Interviewer: The binder covers a surface of a Saprospiraceae glutathione peroxidase where hydrophobic side chains lie among acidic ones. The target sequence is: MIELVASIHNICIEGINGKELRLDQFRGKKLMIVNVASECDFTPQYELLEELYRHHKDSIAIIGCPCNDFGGQEPGQEEEILSFCQTMFQVTFPLSKKINIRSKPVHPLYQWLTDKALNEVTDSEVTWNFQKYAISPKGELEHVFSPETSPLDDQILRWIEST

The starting minibinder, 64 residues long, is: QIDFEALWNYFRREFREMQRALQRLRREVRDEEGREIIREAEKTFQKAWAEFFKAFKRLYKRER

Folding the sequences together gives this model.
């Protein structure tokens, strides 16, 4: 039986370093996908995302997806974005290349995340920088957390700890 | 002489601790009015820290 339609693990993306970032490497772990920006009021959430990652690294993976579609708040190129994240926040979780989420063409990852016909769970719209998509160990969409939701919010911690 | 890296790391730690404290307070308050007060404080804190990080980033880059 092929389980392609409801699993994010069949998607492959390009990492910020130019190397392939295969999502199937995260089978068996919870995965959080977050669109990020370096010039946003929510940019300090990088610190909290890294905290979450470091304390739960055996249970969760995080992918940050730089995107300029929300307020033009990620204008730089990949090298500048990576340098910012490493220098200011010592981010250790992987980042994608800069992607389109609202601008066309919409990246296939975010087509899947936002379209119930693809993820088989819910339709959604990314409303601002730092929206969080929670993915089960089987690669299925479980939760959508708003930009305003802290990475250390109880909702997120309960999700990480749930069986 | 200012050690900008140590000061930056101090501010990052304080930001994390404040976020945890606000979350803990939010757990303990049960009524909707109290939760709304905390939510407004969280928004204010996040905005203030965003402006602070922007300013500190500019100083940090300039002094490096």
């Amino acid at each position: 039986m092929i389980e392609l339609v409801a699993s994010i693990h069949n998607i492959c993306i390009e990492g910020i370093n130019g190397k392939e970032l295969r999502l199937d490497q995260f089978r068996g772990k919870k995965l959080m996908i977050v669109n990020v920006a370096s010039e946003c009021d929510f940019t300090p959430q990088y610190e909290l995302l890294e905290e979450l990652y470091r304390h739960h690294k055996d249970s969760i993976a995080i992918i940050g997806c730089p995107c300029n579609d929300f307020g033009g708040q990620e204008p730089g190129q990949e090298e500048e974005i990576l340098s910012f994240c490493q220098t200011m926040f010592q981010v250790t979780f992987p980042l994608s290349k800069k992607i389109n989420i609202r601008s066309k063409p919409v990246h296939p990852l975010y087509q899947w995340l936002t379209d119930k016909a693809l993820n088989e769970v819910t339709d959604s719209e990314v409303t601002w920088n730092f929206q969080k998509y929670a993915i089960s160990p089987k690669g299925e969409l479980e939760h959508v957390f708003s930009p305003e939701t802290s990475p250390l919010d109880d909702q997120i911690l309960r999700w990480i700890e749930s069986t | 002489q200012i050690d900008f890296e140590a000061l930056w790391n101090y501010f990052r730690r304080e930001f994390r601790e404040m976020q945890r404290a606000l979350q803990r307070l939010r757990r303990e308050v049960r009524d909707e009015e109290g939760r709304e007060i905390i939510r407004e404080a969280e928004k204010t804190f996040q905005k203030a820290w965003a402006e602070f990080f922007k300013a500190f980033k500019r100083l940090y880059k300039r002094e490096r």

How do they meet?

Designer: Two binder helices cover target P44, L48, F84, M88 and F89, with basic side chains reaching the surrounding acids. All structures and binding outcomes here are computed, not measured. Each design mutates the template, meaning the best binder so far.

Interviewer: Take R16Q, R20Q, R26F and A50F. The arginines form salt bridges with target E47, E51 and D153, and A50 touches target D41. Is the predicted binding stronger or weaker?

Designer: Weaker, with no reliable pose. Removing three positive charges facing an acidic surface may be costly, though F50 could also contribute.

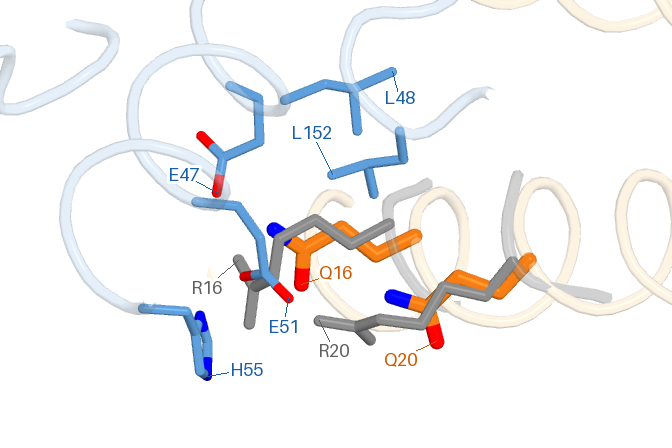
R16Q and R20Q overlaid on the earlier pose near target E47 and E51, with old side chains gray, new ones orange and target residues blue. Throughout, dashed lines are the polar contacts of just the one model drawn; some don't hold up in repeat predictions, and the text doesn't count them.

Interviewer: In the first helix, F15 rests on target P44, E47 and L48. Where does F15Y land?

Designer: Above the template in predicted binding, so it carries forward. Tyrosine keeps those contacts, while binder Q46 gains target D41 and F42. The hydroxyl has no evident partner, so the benefit may be indirect.

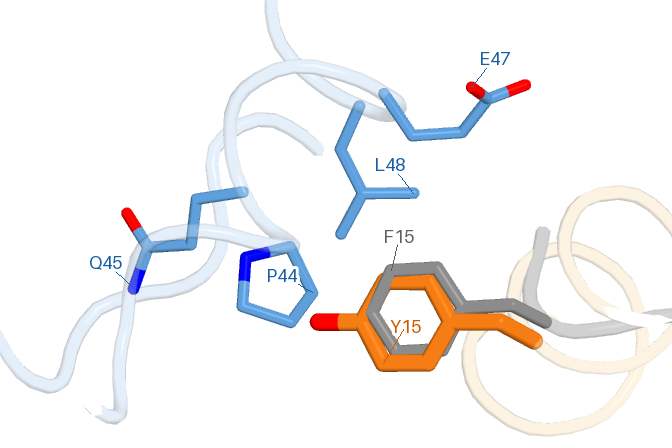
F15Y beside target P44, E47 and L48.

Interviewer: Is the interaction likely to be reinforced by A50L, where the second helix meets target D41?

Designer: No, it is predicted to be badly undermined. No dependable pose emerges, so contacts cannot explain why.

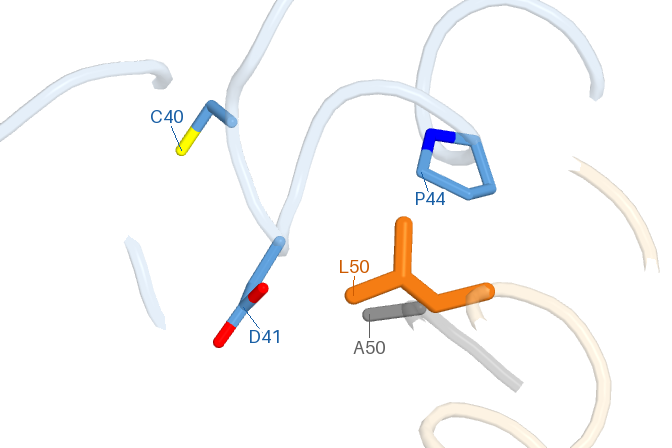
A50L near target C40, D41 and P44.

Interviewer: Next come Y15F, Q19M and R30S. Y15 covers target P44, E47 and L48, Q19 touches L48, and loop residue R30 has no partner. Do they raise, lower or preserve binding?

Designer: They lower it, in the model. F15 misses P44, and M19 only grazes L48 and L152. Undoing the helpful tyrosine is a plausible cause.

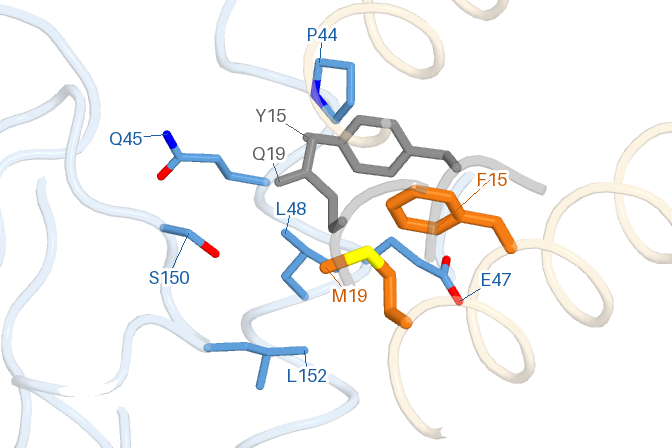
Y15F and Q19M near target P44, L48 and L152.

Interviewer: How do E51A and F53V change binding? The binder's E51 sits near the like-charged target D41, and F53 brushes target P44.

Designer: They sharply erode predicted binding, leaving no convincing pose. Any relief of repulsion may be outweighed by losing the aromatic ring.

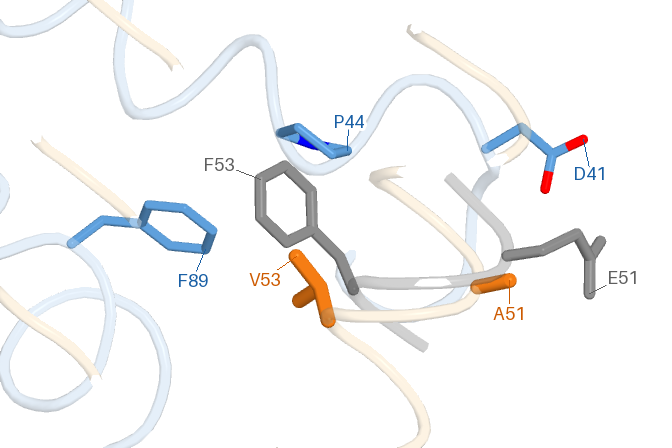
F53V and E51A near target D41, P44 and F89.

Interviewer: Consider E5L, W49F and A50L. Only A50 has a steady contact, with target D41. Stronger or weaker?

Designer: Stronger, by prediction, and this becomes the template. L5 reaches target T87, F49 meets P44, and L50 covers D41 and P44. Since A50L alone does poorly, context matters: perhaps shrinking the neighboring tryptophan makes room.

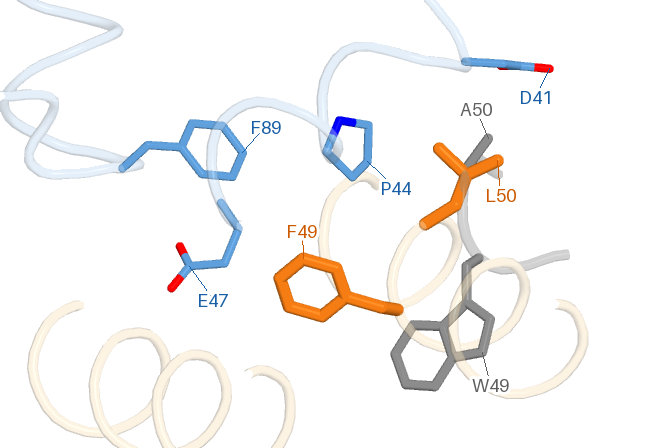
A50L and W49F by target D41, P44 and F89.

Interviewer: Where do Q19M and Y60W land? Q19 lies against target L48, and Y60 skims target T87.

Designer: Above the template in the prediction, and both are kept. Their contacts hardly change, though binder R12 now leans on target Q90. Methionine may suit the greasy L48 better, but neither mutation is isolated.

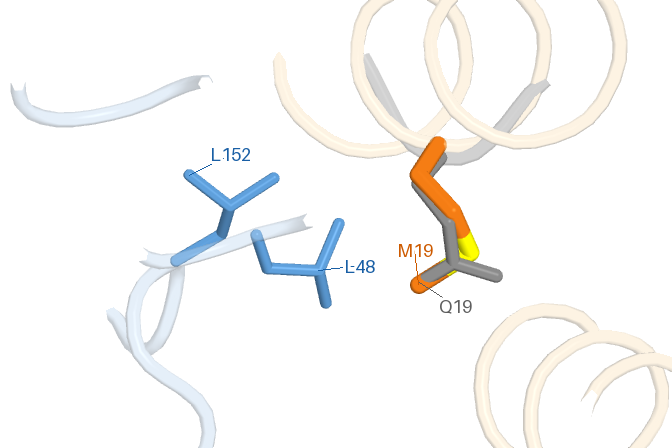
Q19M beside target L48 and L152.

Interviewer: Are F11V and Q23V likely to reinforce the interaction? F11 has no steady target contact, and Q23 rests on target L157.

Designer: Yes, likely so, and they carry forward. V11 stays off the target, while V23 settles against L152, a nonpolar pairing that may account for the gain.

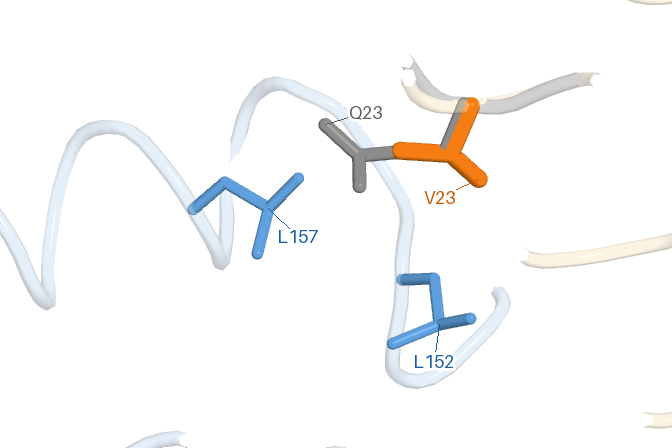
Q23V near target L152 and L157.

Interviewer: F56 packs against target M88, and K57 grazes target S38 and E39. What do F56Y and K57Y do to binding?

Designer: They roughly preserve it in the model, so the template stands. Y56 keeps M88, and Y57 hydrogen-bonds to E39 and touches F84. Binder L5 loses target T87, possibly offsetting that.

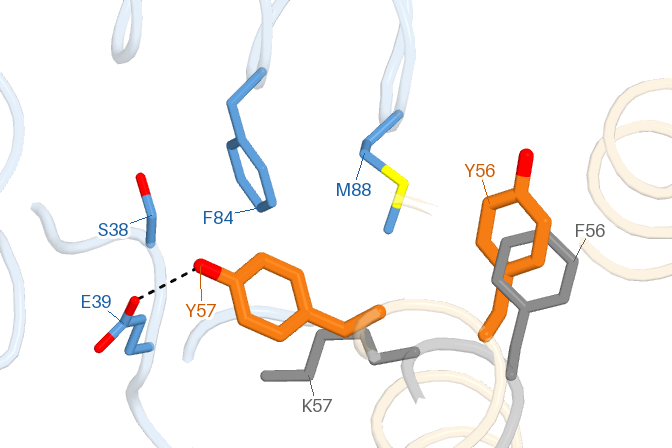
K57Y and F56Y near target E39, F84 and M88.

Interviewer: How about R12K and L50K? R12 pairs with target E47, touches F89 and Q90, and bonds to the M88 backbone. L50 covers target D41 and P44.

Designer: They erode predicted binding. K12 keeps the salt bridge but loses the backbone bond, K50 loses P44, and binder K54 parts from D41. Positive charge alone seems insufficient at these positions.

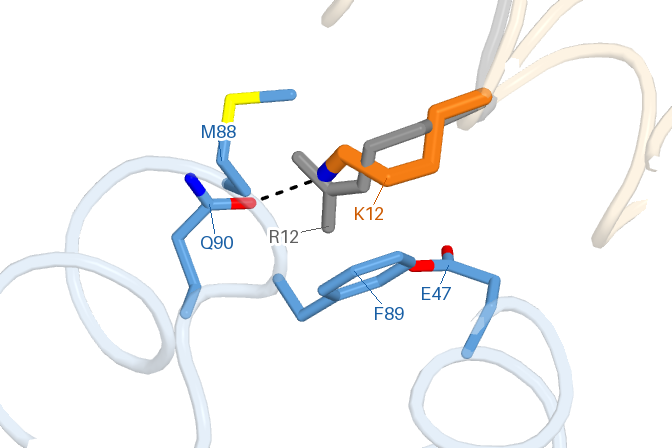
R12K beside target E47, M88, F89 and Q90.

Interviewer: Now A21E, A48I, K57Y and R64Q. Of the old residues, only K57 reaches the target, lightly, at S38 and E39. Stronger or weaker?

Designer: Predicted stronger, and all four join the template. Y57 again bonds to E39 and lies on F84, Q64 brushes target S83, and E21 and I48 make no steady contact. Tyrosine suits that mixed polar and aromatic patch, but its earlier tie suggests the accompanying mutations matter.

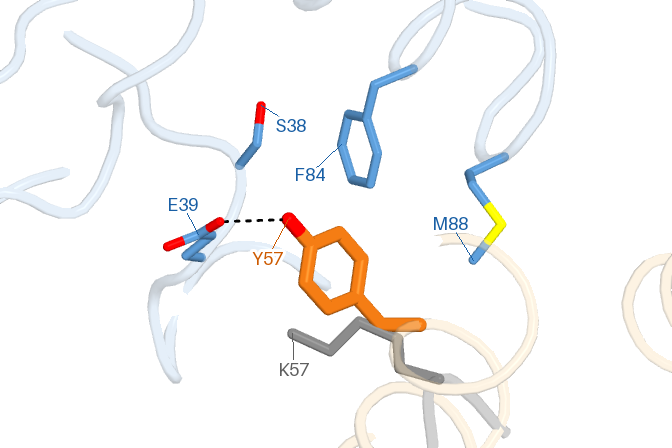
K57Y near target S38, E39 and F84.

Interviewer: Where do N9Q, R12L, R20Y and L50Y land? N9 skims target T87 and Q90, R12 links E47 with M88, F89 and Q90, R20 pairs with target E51, and L50 covers D41 and P44.

Designer: Far below the template, as modelled. Q9 and Y50 add hydrogen bonds and Y20 meets target H55, but both arginines' salt bridges disappear, along with R12's hydrogen bonds. Those losses probably dominate.

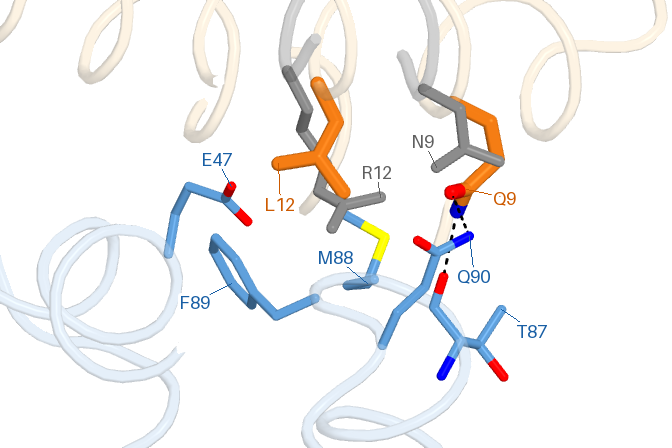
R12L and N9Q near target E47, T87 and Q90.

Interviewer: Are R16K, Q46Y and F56V likely to reinforce it? R16 pairs with target E47 and touches E51, Q46 grazes L48 and S150, and F56 grazes M88.

Designer: No, binding is likely left as is, and the template stays. K16 loses the salt bridge, Y46 gains target P44 and the D41 backbone, and V56 touches M88. These changes may cancel.

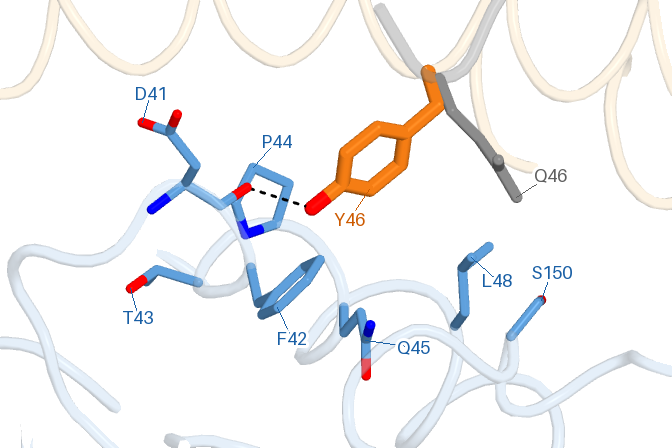
Q46Y near target D41, P44 and L48.

Interviewer: What do R12Y, F49Y, F53V and F56M do? R12 holds its polar network, F49 touches target P44, E47 and F89, F53 spans T43, P44, F84, M88 and F89, and F56 brushes M88.

Designer: They greatly lower predicted binding, and no trustworthy pose remains. Both designs carrying F53V fare this way, which hints that the ring matters, although losing R12 is also suspect.

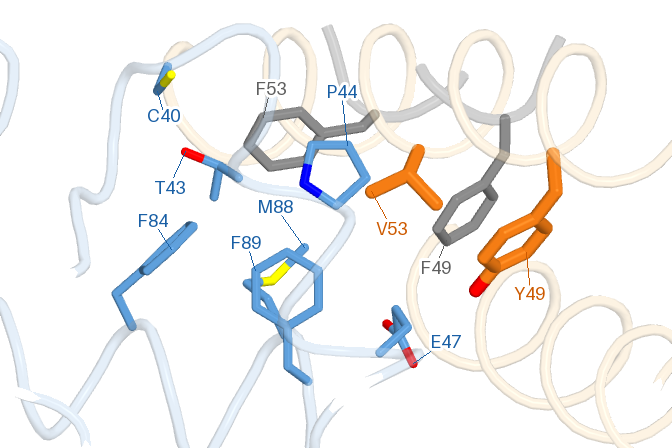
F53V and F49Y among target P44, F84, M88 and F89.

Interviewer: How do M19E, R26F, R27V and L50Y change things? M19 touches target L48, R26 and R27 pair with target D154 and E161, and L50 covers D41 and P44.

Designer: They erode computed binding. E19 bonds to target S150 and Y50 to D41, but F26 loses contact and V27 merely touches D154. Dropping two salt bridges while adding an acid probably suits this negative surface poorly.

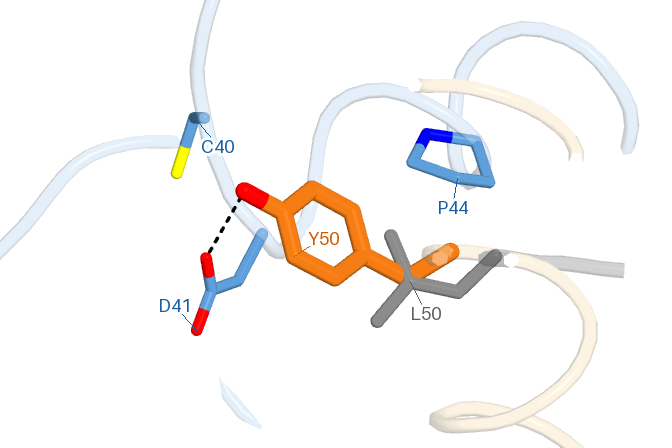
L50Y beside target C40, D41 and P44.

Interviewer: R62, in the second helix, has no steady target contact. Is R62A stronger or weaker?

Designer: Neither; it is predicted to be about on par, and the template stays. Alanine makes no contact either, consistent with a position outside the interface.

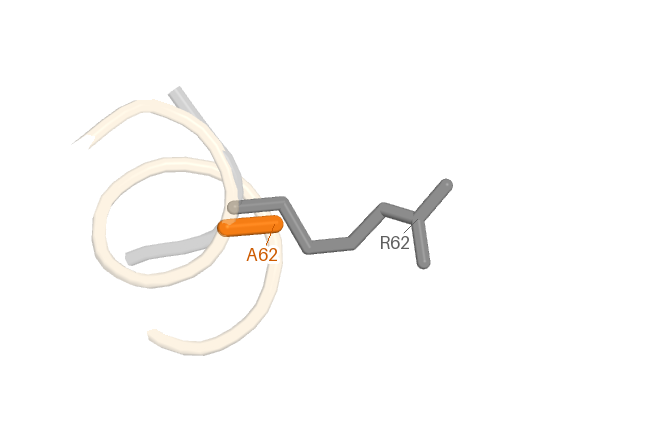
R62A, with no target residue close enough to show.

Interviewer: Which design comes out best overall?

Designer: The template carrying E5L, F11V, F15Y, Q19M, A21E, Q23V, A48I, W49F, A50L, K57Y, Y60W and R64Q. It has a confident modelled interface and is predicted to bind far better than the start. Its sequence is: QIDFLALWNYVRREYREMMRELVRLRREVRDEEGREIIREAEKTFQKIFLEFFKAFYRLWKREQ

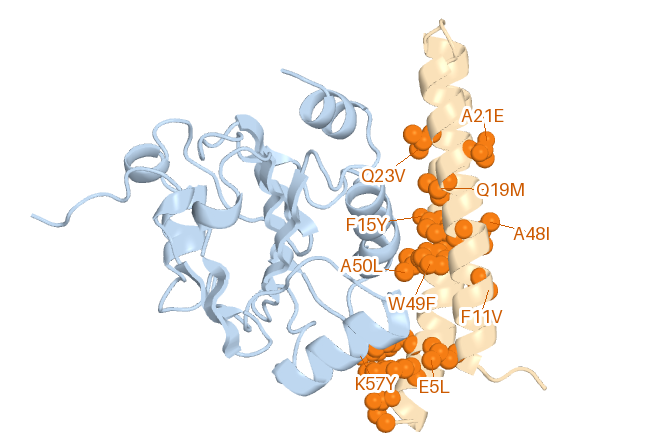
The final complex, with the target pale blue, the binder pale orange and side chains that differ from the start as orange spheres.

Interviewer: What does this target want from a binder?

Designer: The predictions favor a hydrophobic center ringed by positive charge. Binder F49, L50 and F53 cover target P44, while W8, F53, Y57 and W60 share the patch around target F84, M88 and F89. Tyrosine is preferred at binder position 15, and nonpolar M19 and V23 suit target L48 and L152.

Around these, the predictions favor arginine at binder position 12, for both a salt bridge and backbone hydrogen bonds, with R20, R26, R27 and K54 facing target acids. They argue against stripping those charges, shrinking F53, or enlarging position 50 without regard to its neighbors. Most of that evidence comes from grouped mutations, so individual contributions remain inferences.